# A Helical Minibinder on a Hydrophobic Surface of a PrtN Family Protein

The surface covered by this 66-residue minibinder is a largely hydrophobic patch on a pyocin activator PrtN family protein from Paraburkholderia. Two helical segments and a neighboring loop supply most of it, with charged side chains among the nonpolar ones.

The target sequence, possibly one domain of the protein: MQTLLILMAQFGPRVAIPAEEVRRAYFPHLDWGLFLSRIQQGTIRLPIVRADKSRGTSRFISMADLALYLDTQMETGRNDYQQMLTAAEKRDARKPTLSNHTLPGLTP

The starting binder: SLTPKEARRAELDRLTPGAQGYIAMFRDYLAKNGDDDKKADMVKFSRDMIASFQRPIAGYRAERAA

Computed backbone of the complex, before any changes:
């Protein structure tokens, strides 16, 4: 929910955003060529919309698609991080350590 | 990792509730402001955004490509 409001504040109330503006704001680590390549490969799941199929026409990204994409990426990131923490906790809980042994002389 | 059931549920939640939540937000705006001439630009934007969430941008491109 907040993502779309931020996008509206950032880009104005625009149904379609010029793709270079999206790249500059959210993918500054990618130059234009690599950005397009990642979209074409499906690595960045943001459809590019062209005004016309003719070469050289402006490319746009739907604000709706961008909002859903960003929400998905954030949710996936949270879930991946939680899975990593859970796996680490289970791995550590199964490993015996000297601190897990109850020895008479080790209690505080 | 998620079980197959948990993964399927998470996918459905991502695809459906996110879009429905945004649609509900714009429908609420339209209910409160749809007849206010001073907000005509935002009313139009809100209607266009609902349509965008209901119809994939790929379908929009197919129409323009035809």
């Amino acid at each position: 929910m907040q993502t779309l409001l931020i996008l509206m504040a950032q880009f104005g109330p625009r149904v379609a955003i010029p793709a270079e503006e999206v790249r500059r704001a959210y993918f500054p680590h990618l130059d234009w060529g690599l950005f397009l390549s990642r979209i074409q490969q499906g690595t960045i799941r943001l459809p590019i919309v062209r005004a016309d199929k003719s070469r050289g026409t402006s490319r746009f990204i739907s604000m709706a698609d961008l909002a859903l994409y960003l929400d998905t990426q954030m949710e996936t990131g949270r879930n991946d991080y939680q899975q990593m923490l859970t796996a680490a906790e289970k791995r550590d809980a199964r490993k015996p350590t000297l601190s897990n042994h109850t020895l008479p002389g080790l209690t505080p | 990792s998620l079980t197959p059931k948990e993964a399927r549920r998470a996918e459905l939640d991502r695809l459906t509730p996110g879009a429905q939540g945004y649609i509900a937000m714009f429908r609420d705006y339209l209910a409160k402001n749809g007849d206010d001439d001073k907000k005509a630009d935002m009313v139009k934007f809100s209607r266009d955004m609902i349509a965008s969430f209901q119809r994939p941008i790929a379908g929009y491109r197919a129409e323009r490509a035809a």

On the target, Leu4, Leu5 and Met8 belong to the first helical segment, Pro13 to Val15 lie in the loop, and Met63, Ala64, Ala67, Leu68 and Asp71 belong to the second segment. The binder lays two helices across this surface.

All structures here are computed predictions, and all outcomes come from evaluating their interfaces, not from measurement. Each mutant is compared with the parent sequence, meaning the best design up to that point.

## 1. F45Y

Tyrosine replaces Phe45 in the binder's second helix, where the ring lies against target Met8, Pro13, Arg14, Val15 and Met63. Predicted binding is essentially unchanged, and the parent is kept. Tyr45 gains a hydrogen bond to the backbone of Arg14 but loses contact with Met63, changes that may roughly cancel.

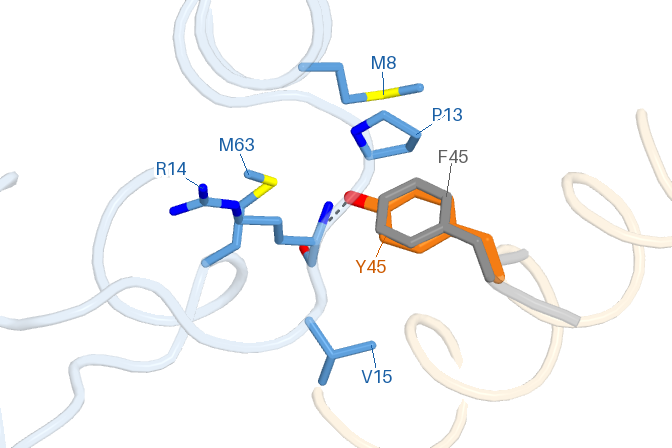
F45Y, with the old side chain in gray, the new one in orange, and target Met8, Pro13, Arg14, Val15 and Met63 in blue. Throughout, dashed lines are the polar contacts of just the one model drawn; some don't hold up in repeat predictions, and the text doesn't count them.

## 2. A19F

Ala19, in the binder's first helix, only grazes target Leu68 and is replaced by phenylalanine. The mutant ranks far worse. No reliable bound arrangement emerges, which suggests that there is too little room here for an aromatic ring.

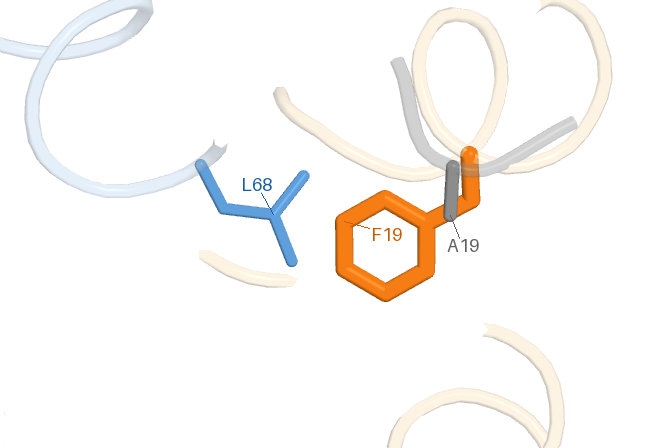
A19F beside target Leu68.

## 3. F53H

Histidine takes the place of Phe53, which reaches from the binder's second helix to target Leu4, Ala64 and Leu68. The replacement is predicted to impair binding severely, and the binder's placement becomes uncertain. All three partners are nonpolar, so the smaller, polar imidazole would probably give up water without finding a compensating hydrogen bond.

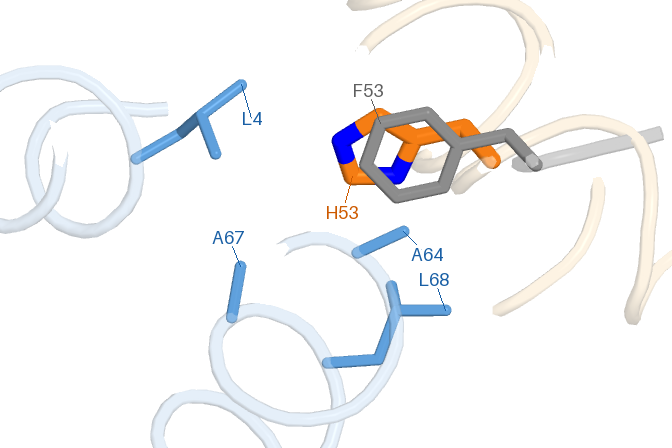
F53H overlaid on the parent's pose, with target Leu4, Ala64, Ala67 and Leu68.

## 4. A65G

Binder Ala65, near the end of the second helix, has no persistent target contact and becomes glycine. Predicted binding is greatly reduced, with no well-defined complex. Contacts do not explain this result, although the flexibility of glycine may loosen the helix.

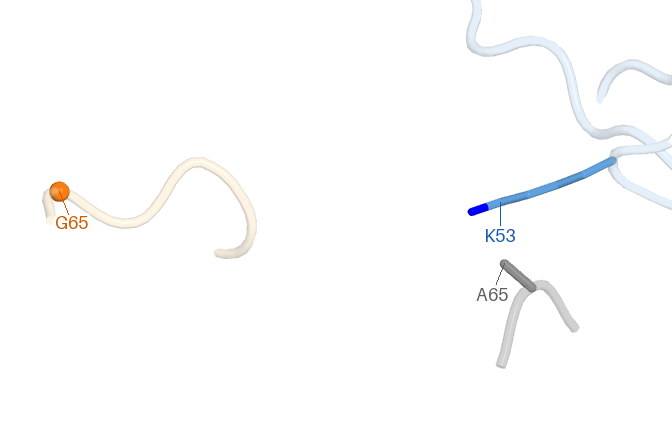
A65G overlaid on the parent's pose, with target Lys53.

## 5. F26L

Phe26, in the binder's first helix, rests on target Leu4 and is exchanged for leucine. This is expected to reduce affinity sharply, and the modelled complex becomes unreliable. Leucine is also hydrophobic, so the reach or flat shape of the ring appears to matter.

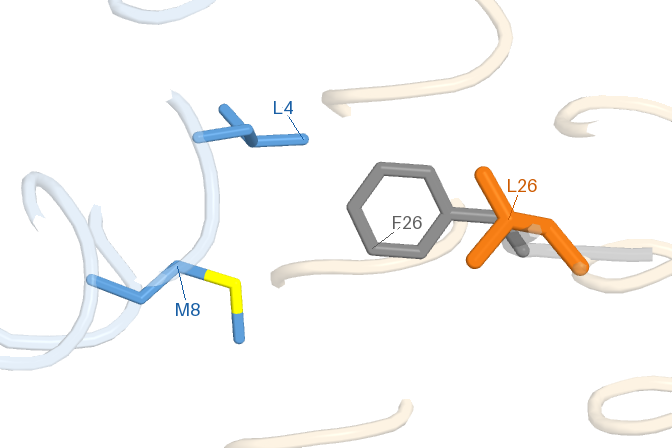
F26L overlaid on the parent's pose, with target Leu4 and Met8.

## 6. A7Q

Glutamine replaces Ala7, an early residue of the binder's first helix that makes no consistent contact with the target. This mutant ranks far below the parent and cannot be placed with confidence. Glutamine is usually comfortable in a helix, and the contacts offer no explanation.

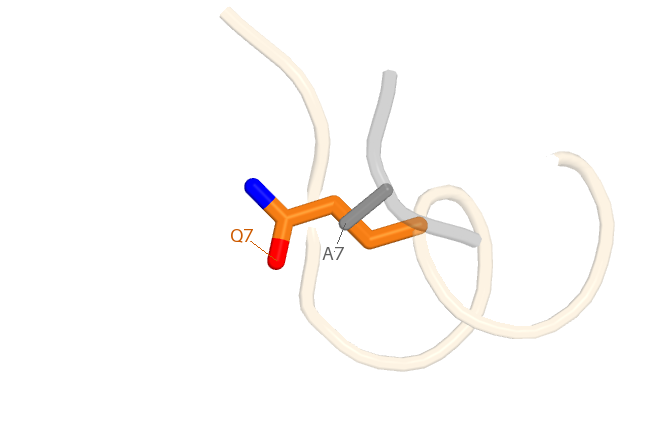
A7Q overlaid on the parent's pose, with no target residue near enough to draw.

## 7. A65E

Binder Ala65, which lacks a regular partner on the target, now becomes glutamate. The mutant ranks about level with the parent, and the starting sequence stays in place. Glu65 finds no lasting contact either. Tolerance of glutamate but not glycine is consistent with a need for helical stability at this position.

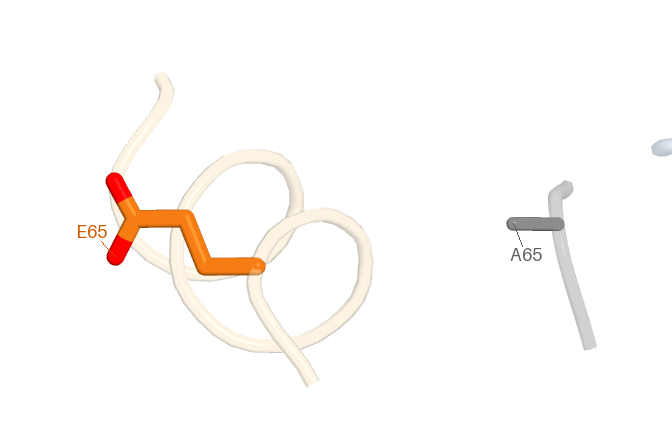
A65E with the parent binder overlaid on the mutant's pose, and no target residue near enough to draw.

## 8. P56D

Pro56 lies within the binder's second helix, without sustained target contact, and is replaced by aspartate. Predicted binding is greatly improved, and this mutant becomes the parent sequence.

Asp56 touches target Leu68 but also sits near the like charge of target Asp65. Elsewhere, binder Glu11 now meets target Thr72, and binder Arg8 lies against target Arg45, although both are positive. Since these like-charge pairings should be unfavorable, the gain more plausibly comes from removing proline. Proline lacks the amide hydrogen needed for a helical hydrogen bond, and a more regular helix may seat the whole binder better.

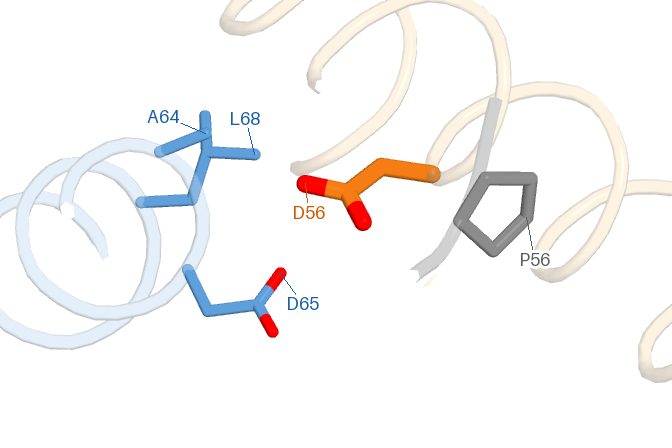
P56D with target Ala64, Asp65 and Leu68.

## 9. F45M

In the new parent, binder Phe45 still spans target Met8, Pro13, Arg14, Val15 and Met63. With methionine in its place, the design ranks much worse. Met45 retains only Met8 and Pro13, suggesting that a flexible chain cannot cover the area that the rings of phenylalanine and tyrosine do.

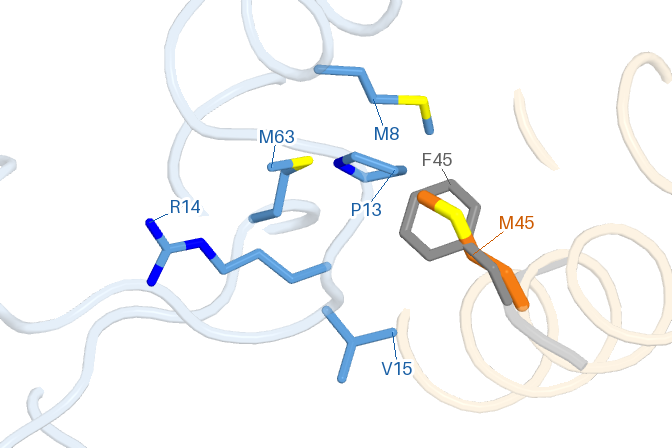
F45M with target Met8, Pro13, Arg14, Val15 and Met63.

## 10. A19F

Phenylalanine is introduced at binder position 19 in the parent carrying Asp56, where Ala19 sits directly against target Leu68. The replacement is predicted to impair binding severely, leaving no dependable model of the complex. The same result in both backgrounds supports the inference that this close approach needs a small side chain.

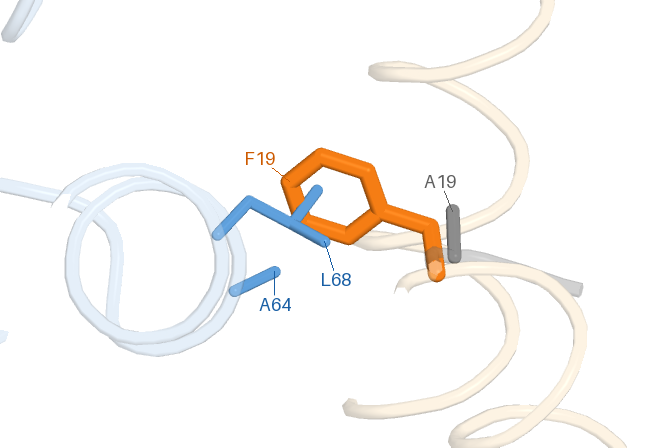
A19F overlaid on the parent's pose, with target Ala64 and Leu68.

## 11. Y22K

Lysine replaces Tyr22 of the binder's first helix, which contacts target Leu4, Ala67 and Leu68 and forms a hydrogen bond to Asp71. Predicted binding falls steeply, and the binder's position is no longer well defined. Lysine could in principle pair with Asp71, but that would probably not repay the loss of a ring among nonpolar neighbors.

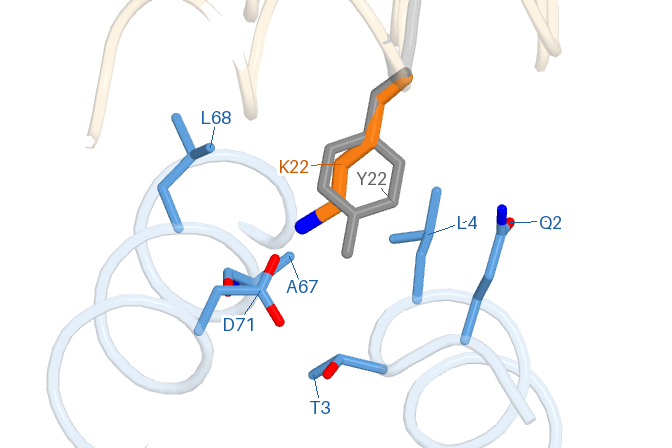
Y22K overlaid on the parent's pose, with target residues including Leu4, Ala67, Leu68 and Asp71.

## 12. E11H

Glu11, in the binder's first helix, forms a salt bridge with target Arg45 and touches target Thr72. Changing it to histidine is expected to reduce affinity greatly. His11 lies against Arg45, but the salt bridge and the Thr72 contact disappear. Binder Arg8 and Leu15 also lose their packing against target Arg45 and Leu68, respectively, while binder Met25 gains contact with target Leu4. The negative charge probably helps hold this end of the helix in place.

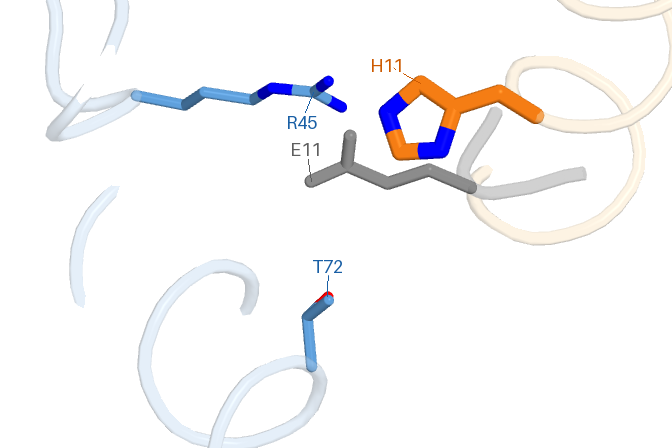
E11H with target Arg45 and Thr72.

## 13. F26D

Aspartate replaces binder Phe26, the ring resting on target Leu4. The mutant ranks far worse, and no convincing bound structure is found. A short, charged side chain likely both forfeits the hydrophobic contact and resists burial beside leucine.

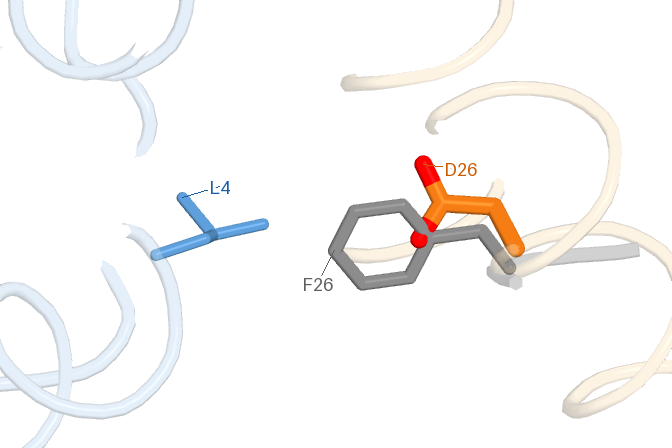
F26D overlaid on the parent's pose, with target Leu4.

## 14. M25W

Met25, in the binder's first helix, only brushes target Leu4 in the current parent and becomes tryptophan. The replacement is predicted to improve binding and joins P56D in the parent sequence. Trp25 lies against target Met1 and Leu5, which Met25 contacted in the starting design. The broad indole probably restores coverage of this nonpolar surface at the target's N-terminus.

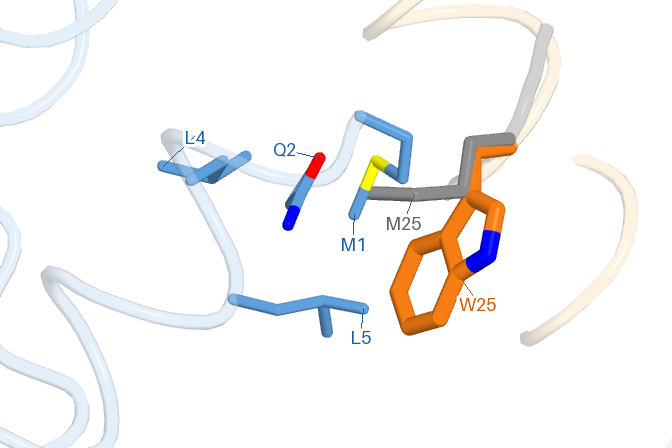
M25W with target Met1, Gln2, Leu4 and Leu5.

## 15. F26V

Binder Phe26, now next to Trp25 and still against target Leu4, is replaced by valine. Predicted binding is greatly reduced, with the binder's orientation left in doubt. Like leucine and aspartate, valine is smaller than phenylalanine and presumably leaves a gap. Its branching near the backbone may also disfavor the helix.

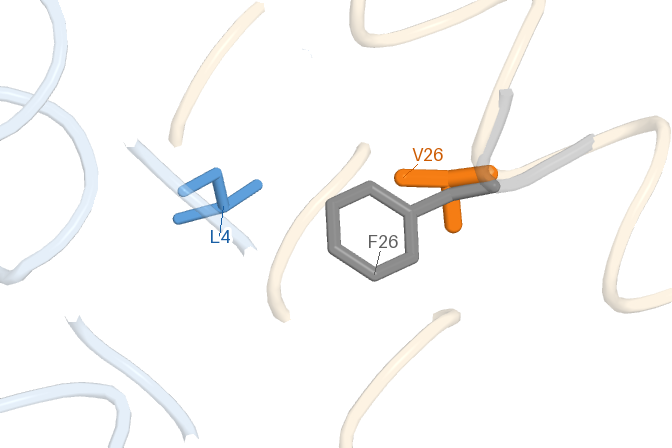
F26V overlaid on the parent's pose, with target Leu4.

## 16. Y22A

Alanine replaces binder Tyr22, which in this parent touches target Met1, Leu4, Ala67 and Leu68 and hydrogen-bonds to Asp71. The design ranks much worse and yields no trustworthy complex. A methyl group can supply neither the broad packing nor the hydrogen bond, which, together with the lysine result, points to tyrosine as an anchor.

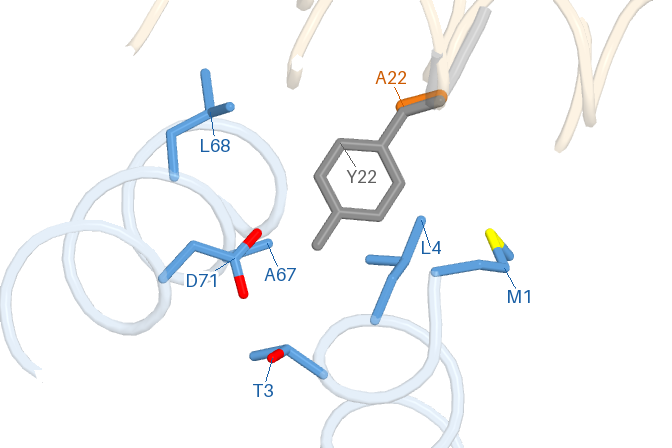
Y22A overlaid on the parent's pose, with target residues including Met1, Leu4, Ala67, Leu68 and Asp71.

## The resulting design

The best design carries P56D and M25W. It ranks far better than the starting binder, and its interface is predicted with confidence.

Its sequence: SLTPKEARRAELDRLTPGAQGYIAWFRDYLAKNGDDDKKADMVKFSRDMIASFQRDIAGYRAERAA

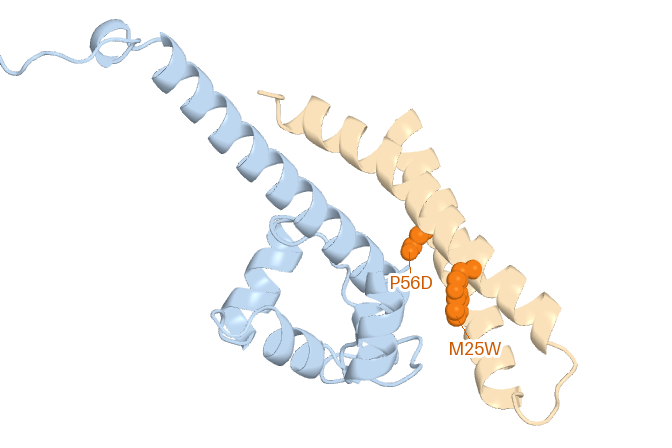
The whole final complex, with the target in pale blue, the binder in pale orange, and the side chains introduced by M25W and P56D as orange spheres.

## What this target wants from a binder

The predictions favor aromatic side chains presented by two regular helices. Binder Tyr22, Phe26 and Phe53 converge on target Leu4, with Tyr22 and Phe53 also covering Leu68 and the tyrosine hydrogen-bonding to Asp71. At binder position 45, either phenylalanine or tyrosine suits the target loop from Pro13 to Val15. Binder Met49 contacts target Leu4, Val15, Met63 and Ala64, although no mutant tests its importance.

Around this core, the predictions favor tryptophan at binder position 25 to cover target Met1 and Leu5, a small residue at 19 facing target Leu68, and aspartate over proline at 56. Glutamate is preferred to histidine at 11, although its salt bridge to target Arg45 is not seen in the final model.

The changes to avoid are smaller or charged replacements for the core aromatics, and a bulky ring at position 19. Positions without steady target contact also deserve care, since glutamine at 7 and glycine at 65 each greatly reduce predicted binding.